The target is a DUF2769 domain-containing protein from Lactobacillales, and the sequence used here may represent a single domain of it. Its binding site combines a helical surface with adjoining loops.

Target sequence: MSCKTCERLEALASQDVLESIEEQLSLETDLASNELKEKRLIICESCPFFQNQTCIKCGCYAMFRASLEYKKCPIDKW

Starting design, an 87-residue minibinder: HRRARRRRARRQFREQYRINYRFLRRELRERGVEPPEFPENVDSPDRAFEIIVDLLERLVANGASEDWARDFRDGFRQNARILMRLL

Structure prediction before any mutation:
């Protein structure tokens, strides 16, 4: 029950990219809980600025940014 | 296998750059500024980064938030790092 949206996005994304994202996240100290990450990604998934697994307002993979507890949505949706 | 991974990473980078490039140009036009003509298809992360930064600097000069522009730049740089690990 942790992150259904994560599983859906992971199924659509390149496995190589997912592995690289996980590697980059392993270098971070303030990771969001799966619950917080799920709440953020549900919002991103329905956002018009979410394209090709990325947010065009922040230029980053949504899965990477949403996993960092201290980050905020650049348009304040979370 | 390694060659196929590099081709996928390059294609993903080109697509990401193109999406960001078109978005930033649209943002400039909404502010009444005609953006410079840069290439839409760029494989070089350094060149793409230069173009994205140039567009962001123009946006800040025309009323966009410096904090937002810095955040965008850092996000684009992080995407490049994610993809460069595959090259």
């Amino acid at each position: 029950m942790s992150c259904k949206t994560c599983e859906r996005l992971e199924a659509l994304a390149s496995q190589d990219v997912l592995e690289s994202i996980e590697e980059q996240l392993s270098l971070e100290t303030d990771l969001a809980s799966n619950e917080l990450k799920e709440k953020r990604l549900i919002i991103c998934e329905s956002c018009p600025f979410f394209q090709n697994q990325t947010c065009i307002k922040c230029g980053c993979y949504a899965m990477f940014r949403a996993s960092l507890e201290y980050k905020k949505c650049p348009i304040d949706k979370w | 296998h390694r060659r196929a991974r590099r081709r996928r990473a390059r294609r993903q980078f080109r697509e990401q750059y193109r999406i960001n490039y078109r978005f930033l140009r649209r943002e400039l036009r909404e502010r009444g500024v005609e953006p410079p003509e840069f290439p839409e298809n760029v494989d070089s992360p350094d060149r793409a980064f230069e173009i994205i930064v140039d567009l962001l600097e123009r946006l800040v000069a025309n009323g966009a938030s410096e904090d937002w522009a810095r955040d965008f730049r850092d996000g684009f740089r992080q995407n490049a790092r994610i993809l460069m690990r595959l090259l």

On the target, the site comprises helical residues between L9 and Q24, loop residues between Q51 and Y61, and F64, R65 and K71. The binder faces it with helices 1 and 3. All structures and outcomes come from computational prediction, with no laboratory measurement. Each variant is made from and compared with the best design so far, called the reference, and substituted positions always belong to the binder.

The first variant changes E to R at position 27 in helix 1, where the glutamate only grazes target K57. When this substitution enters the binder, predicted affinity falls. The complex cannot be modelled reliably, so the new contacts are unknown, although repulsion between arginine and the target lysine is a plausible cause.

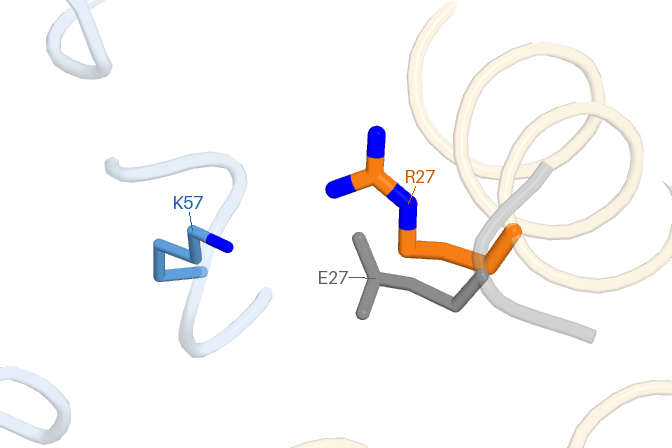
E to R at position 27, with the old side chain in gray, the new one in orange and target K57 in blue. The close-ups each come from a single predicted structure, whose polar contacts are dashed; the text goes by what most predictions agree on, which may be fewer bonds.

One helical turn away, F to L at position 23 replaces a ring that rests against target I56 and K57. Introduced into this binder, it is a setback for predicted binding. No dependable arrangement of the complex emerges, but leucine may be too small to cover the nonpolar parts of these loop residues.

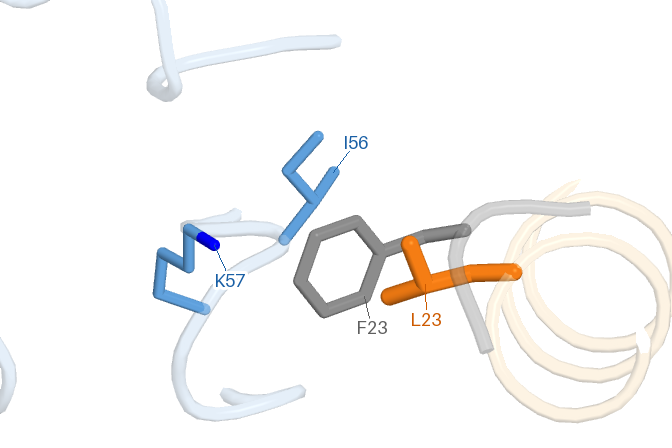
F to L at position 23, beside target I56 and K57.

In helix 3, L to M at position 83 alters a residue in marginal contact with target V17 and Y61. The variant looks like neither a better nor a worse binder than the reference in the prediction. Methionine settles against target Y61 without evident benefit, and the starting design remains the reference.

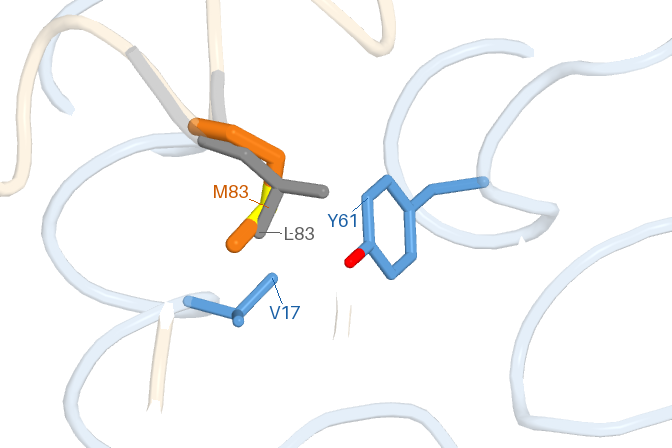
L to M at position 83, with target V17 and Y61.

The substitution E to V at position 15 removes a helix 1 carboxylate that lightly touches target N52. If the binder takes it on, engagement is predicted to be enhanced. Valine is equally peripheral to N52, while binder L86 gains contact with target S20. The local contacts do not explain the gain, though shedding a charge at the interface edge may help. V15 is carried forward.

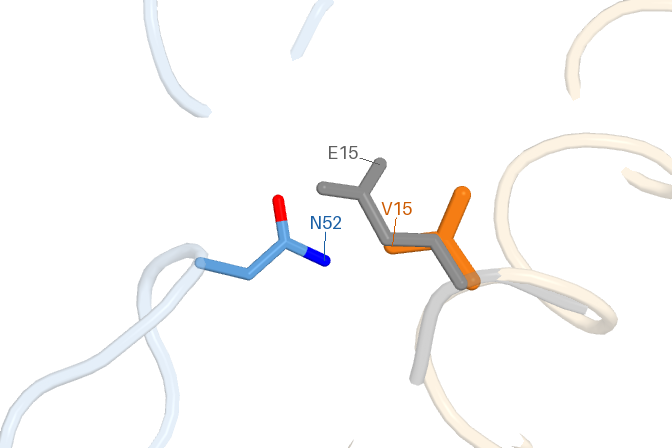
E to V at position 15, near target N52.

Next door, Q to K at position 16 replaces a glutamine that hydrogen-bonds to the backbone of target N52 and leans on T54. With lysine in place, computed affinity falls. The binder has no trustworthy placement, but a charged amine may be a poor substitute for a neutral amide that can both donate and accept hydrogen bonds.

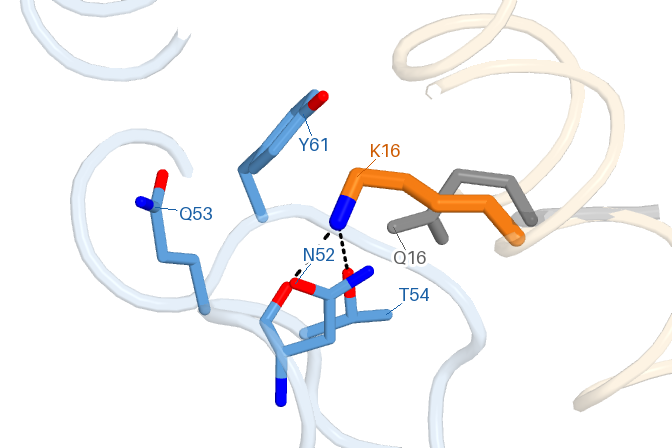
Q to K at position 16, with target N52, Q53, T54 and Y61.

In helix 3, N to S at position 79 shortens a residue that hydrogen-bonds to the backbone of target G59 and Y61 and lies against C60 and Y61. The substitution is a large improvement for predicted binding. Serine keeps those hydrogen bonds and the Y61 contact but leaves C60. Elsewhere, binder R8 reaches target A13 and binder Q12 hydrogen-bonds to target N52. A smaller polar group probably fits the loop better, allowing helix 1 to settle too. S79 joins the reference.

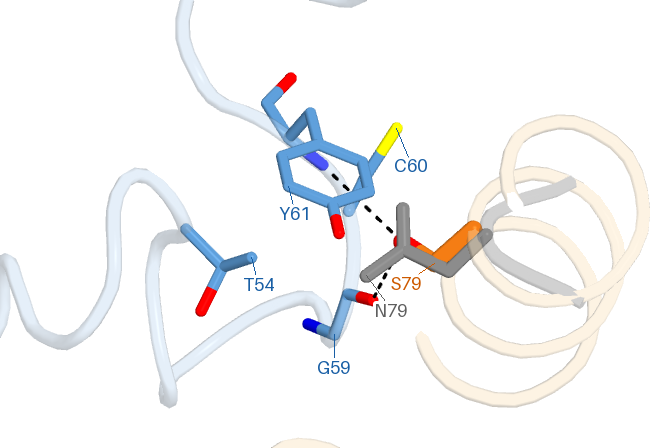
N to S at position 79, with target T54, G59, C60 and Y61.

The substitution R to A at position 8 truncates a helix 1 arginine that lies along target L12 and A13 and forms a salt bridge with D16. As modelled, this variant looks like a worse binder than the reference. Alanine makes no persistent contact, and binder Q12 and L86 lose target A13 and S20, respectively. Arginine's reach and charge seem to anchor this end of the helix.

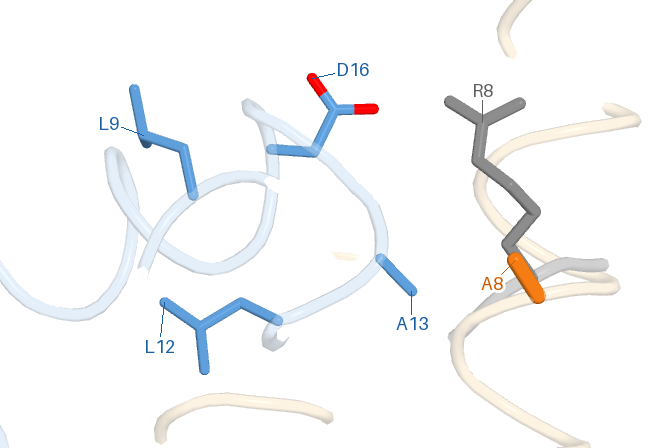
R to A at position 8, with target L9, L12, A13 and D16.

The alternative R to K at position 8 keeps a positive charge where arginine meets target L12, A13 and D16. If the binder takes on lysine, its engagement is expected to be severely impaired. Lysine merely brushes target S14, and the hydrogen bond from binder Q12 to target N52 disappears. Charge alone thus appears insufficient, perhaps because arginine's longer side chain and flat guanidinium group permit packing and ion pairing together.

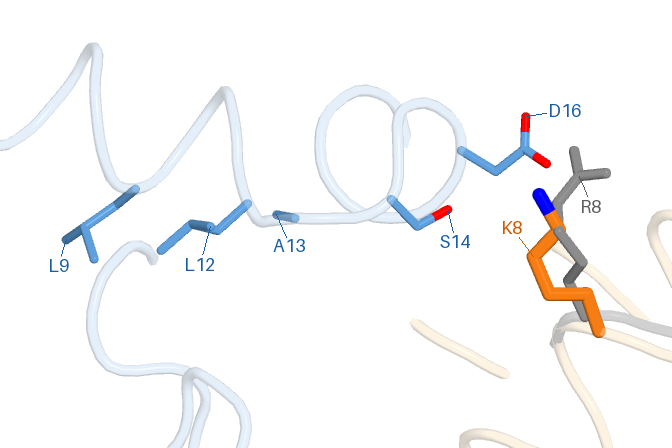
R to K at position 8, with target L12, A13, S14 and D16.

Another variant combines Q to N at position 16 with I to V at position 82. In the reference, the glutamine touches and hydrogen-bonds to target T54, while the isoleucine sits among target I21, Y61 and F64 with a backbone hydrogen bond to S20. When both substitutions are made, predicted affinity falls. Asparagine bonds to target N52 and Y61 instead, valine loses F64, and binder R8 and Q12 lose target A13. Either shortening could be responsible.

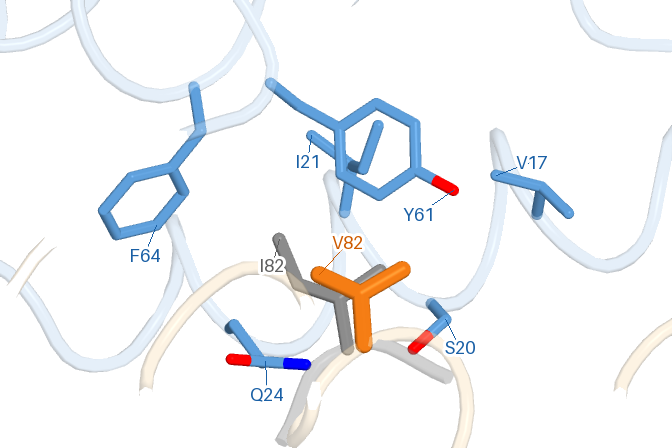
I to V at position 82, with target S20, I21, Y61 and F64.

In helix 3, F to Y at position 76 adds a hydroxyl to a ring at the fringe of target C58 and G59. Introduced into this binder, it is an improvement for computed binding. Tyrosine remains at the fringe, but binder V15 now rests on target N52 and binder Q16 hydrogen-bonds to the backbone of target G59. The benefit may be indirect, through the seating of helix 1. Y76 is retained.

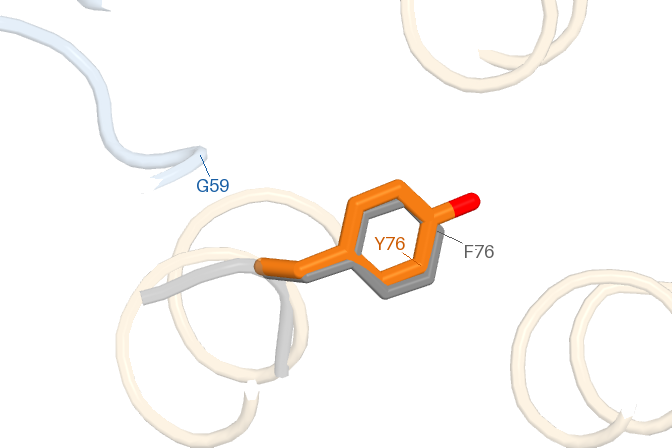
F to Y at position 76, near target G59.

The reversion V to E at position 15 replaces the valine now lying against target N52. This variant looks like a worse binder than the reference in the prediction. Glutamate makes only glancing contact with N52. Together with the earlier comparison, this suggests that the spot suits a compact nonpolar group better than a carboxylate.

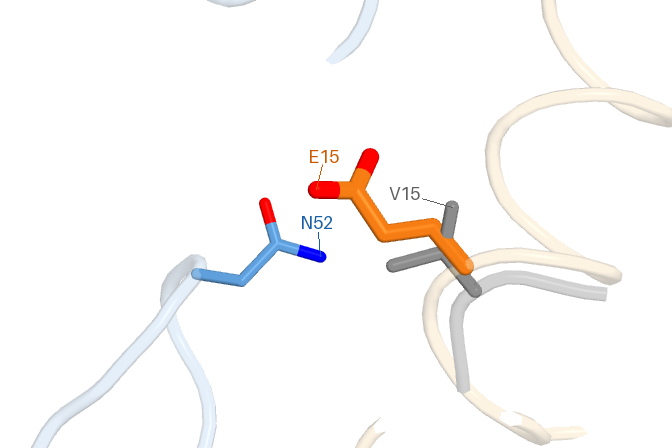
V to E at position 15, beside target N52.

Near the end of helix 3, R to H at position 85 changes a residue that forms a salt bridge with target E23 and contacts Q24. If the binder takes on histidine, modelled engagement is preserved. Histidine touches and hydrogen-bonds to E23, which may compensate for the salt bridge, although binder Q78 and R81 lose target Q24 and binder Q16 loses its bond to target G59. The reference is unchanged.

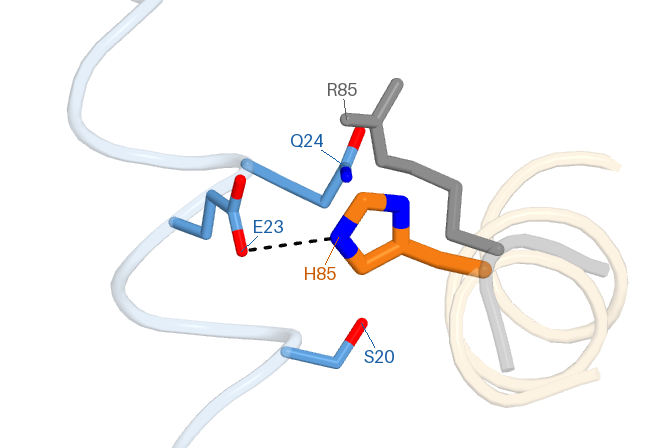
R to H at position 85, with target S20, E23 and Q24.

The next variant pairs R to K at position 5 with F to M at position 72. The arginine lies against target D16, and the phenylalanine covers target K57, C58 and G59. With both substitutions in the binder, predicted affinity holds. Lysine keeps the D16 contact and methionine keeps C58 and G59, so each seems a workable replacement, though neither is tested alone or adopted.

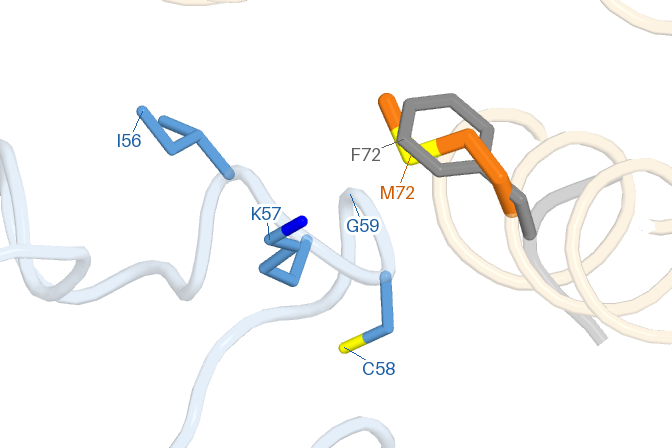
F to M at position 72, with target I56, K57, C58 and G59.

The substitution R to Q at position 85 removes the charge from the side chain that pairs with target E23 and touches Q24. It is a neutral change for predicted binding. Glutamine contacts and hydrogen-bonds to both residues, suggesting that an uncharged polar group can serve here. The reference keeps arginine.

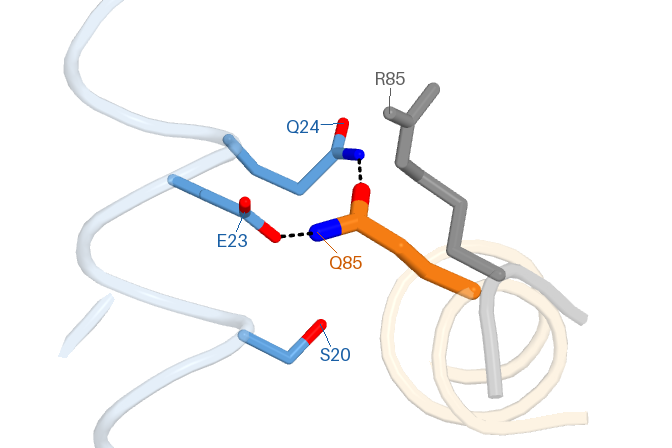
R to Q at position 85, with target S20, E23 and Q24.

A further pairing joins F to M at position 13, which has no stable target contact, with R to K at position 85, which meets target E23 and Q24. As modelled, the variant looks like a better binder than the reference. Methionine also stays off the target, and lysine keeps the E23 salt bridge while helix 3 loses contacts with target Q24. These contacts do not account for the gain, and neither substitution can be credited alone. Both are carried forward.

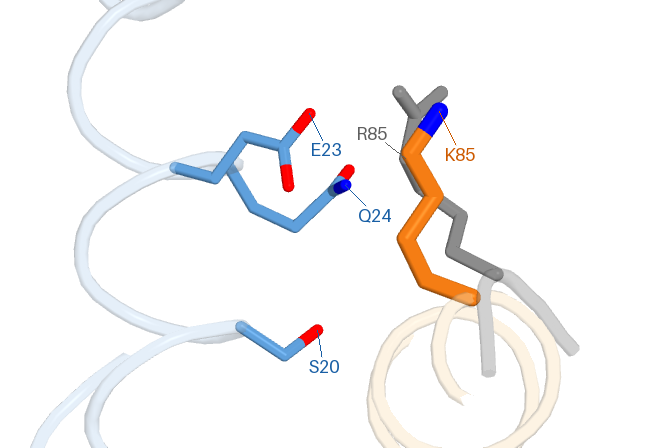
R to K at position 85, with target S20, E23 and Q24.

In helix 3, D to N at position 71 neutralizes an aspartate that forms salt bridges with target R65 and K71. If the binder takes on this substitution, its engagement is predicted to be impaired. Asparagine loses the bridges and only skims target C58, while binder I19 shifts from target I56 to N52. Because the two side chains are similar in size, the missing charge is the likely cause.

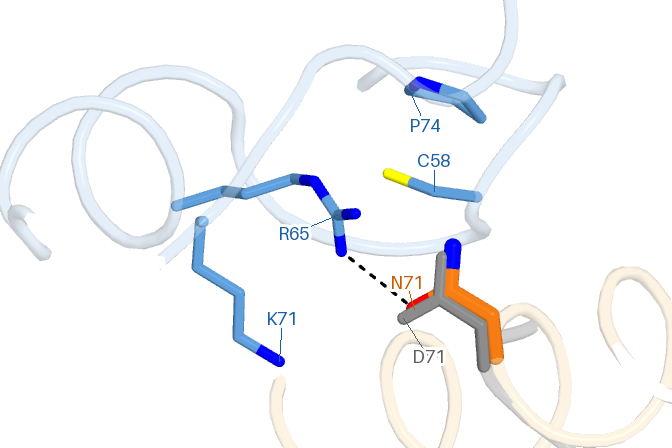
D to N at binder position 71, with target C58, R65, K71 and P74.

Another variant carries N to D at position 41, a loop residue without lasting target contact, and F to R at position 72, where the ring covers target K57, C58 and G59. When both enter the binder, computed affinity falls sharply. Aspartate remains uninvolved with the target. Arginine touches K57 and hydrogen-bonds to the backbone of target I56 and K57 but leaves C58 and G59, while binder R11 and F23 lose target E10 and I56, respectively. A charge may disrupt this packing site, although the loop substitution could also contribute.

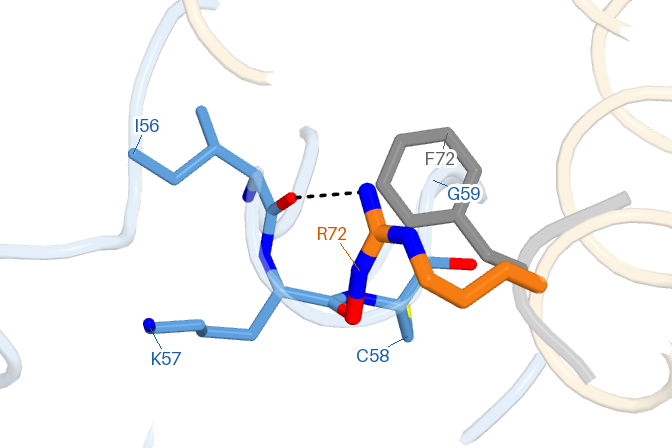
F to R at position 72, with target I56, K57, C58 and G59.

The substitution K to S at position 85 replaces the lysine paired with target E23. Introduced into this binder, it is neutral for predicted binding. Serine hydrogen-bonds to target S20 instead, again implying that the salt bridge is dispensable. Lysine stays in the reference.

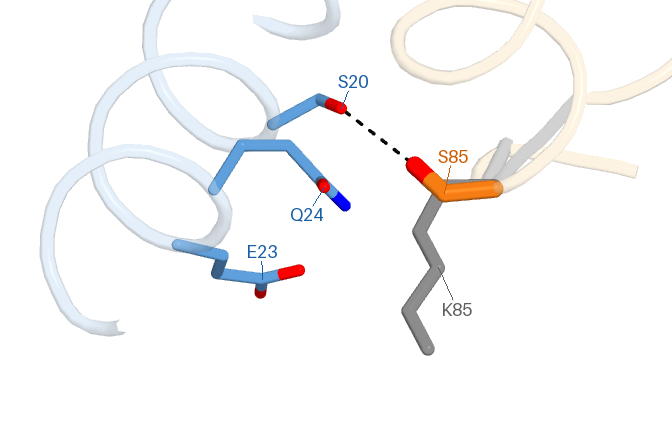
K to S at position 85, with target S20, E23 and Q24.

In helix 1, R to W at position 8 accompanies Q to S at position 16. The arginine engages target L12, A13 and D16, whereas the glutamine now only grazes target G59. This variant looks like a far worse binder than the reference in the prediction. Tryptophan hydrogen-bonds to target E10 and rests on A13 and V17, serine has no consistent contact, and binder R11, Q12 and V15 lose contacts with target E10, A13 and N52, respectively. Loss of the D16 salt bridge would fit the other results at position 8, but the two effects cannot be separated.

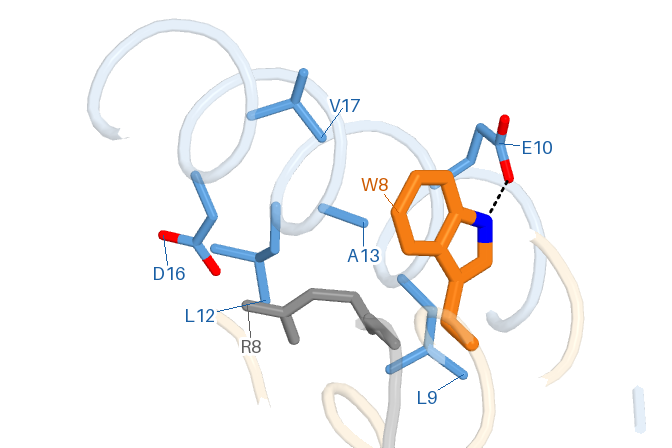
R to W at position 8, with target E10, L12, A13, D16 and V17.

The best design overall carries F to M at position 13, E to V at position 15, F to Y at position 76, N to S at position 79 and R to K at position 85. It is predicted to bind far better than the starting design, and its interface is modelled with confidence.

Final sequence: HRRARRRRARRQMRVQYRINYRFLRRELRERGVEPPEFPENVDSPDRAFEIIVDLLERLVANGASEDWARDFRDGYRQSARILMKLL

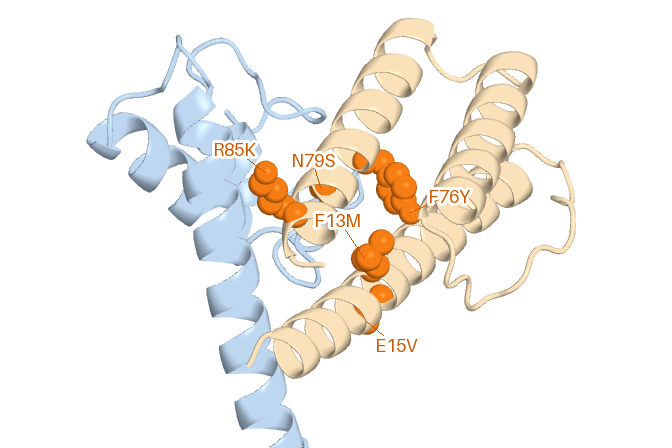
The final complex, with the target in pale blue, the binder in pale orange and side chains that differ from the start as orange spheres.

The predictions favor a binder that fits the target's loop closely and pairs with the charges on either side. Position 79 is best served by a small hydrogen-bonding residue, serine rather than asparagine, against the backbone of target G59 and Y61. Position 8 favors arginine, spanning target L12 and A13 to reach D16, and position 71 favors a carboxylate facing target R65 and K71. Nonpolar packing comes from binder F23 and F72 over target I56 to G59, and from binder I82 against target I21, Y61 and F64. Around these, the preferred residues are valine at 15, glutamine at 16 and tyrosine at 76. Position 85 accepts varied polar side chains, and methionine is tolerated at 83 and apparently at 72.

The predictions argue against replacing binder R8, even with lysine, neutralizing D71, reducing F23 to leucine, restoring glutamate at 15, or placing a positive charge at 16 or 27. Arginine at 72 and valine at 82 are also best avoided, with the caveat that each appears only alongside another substitution.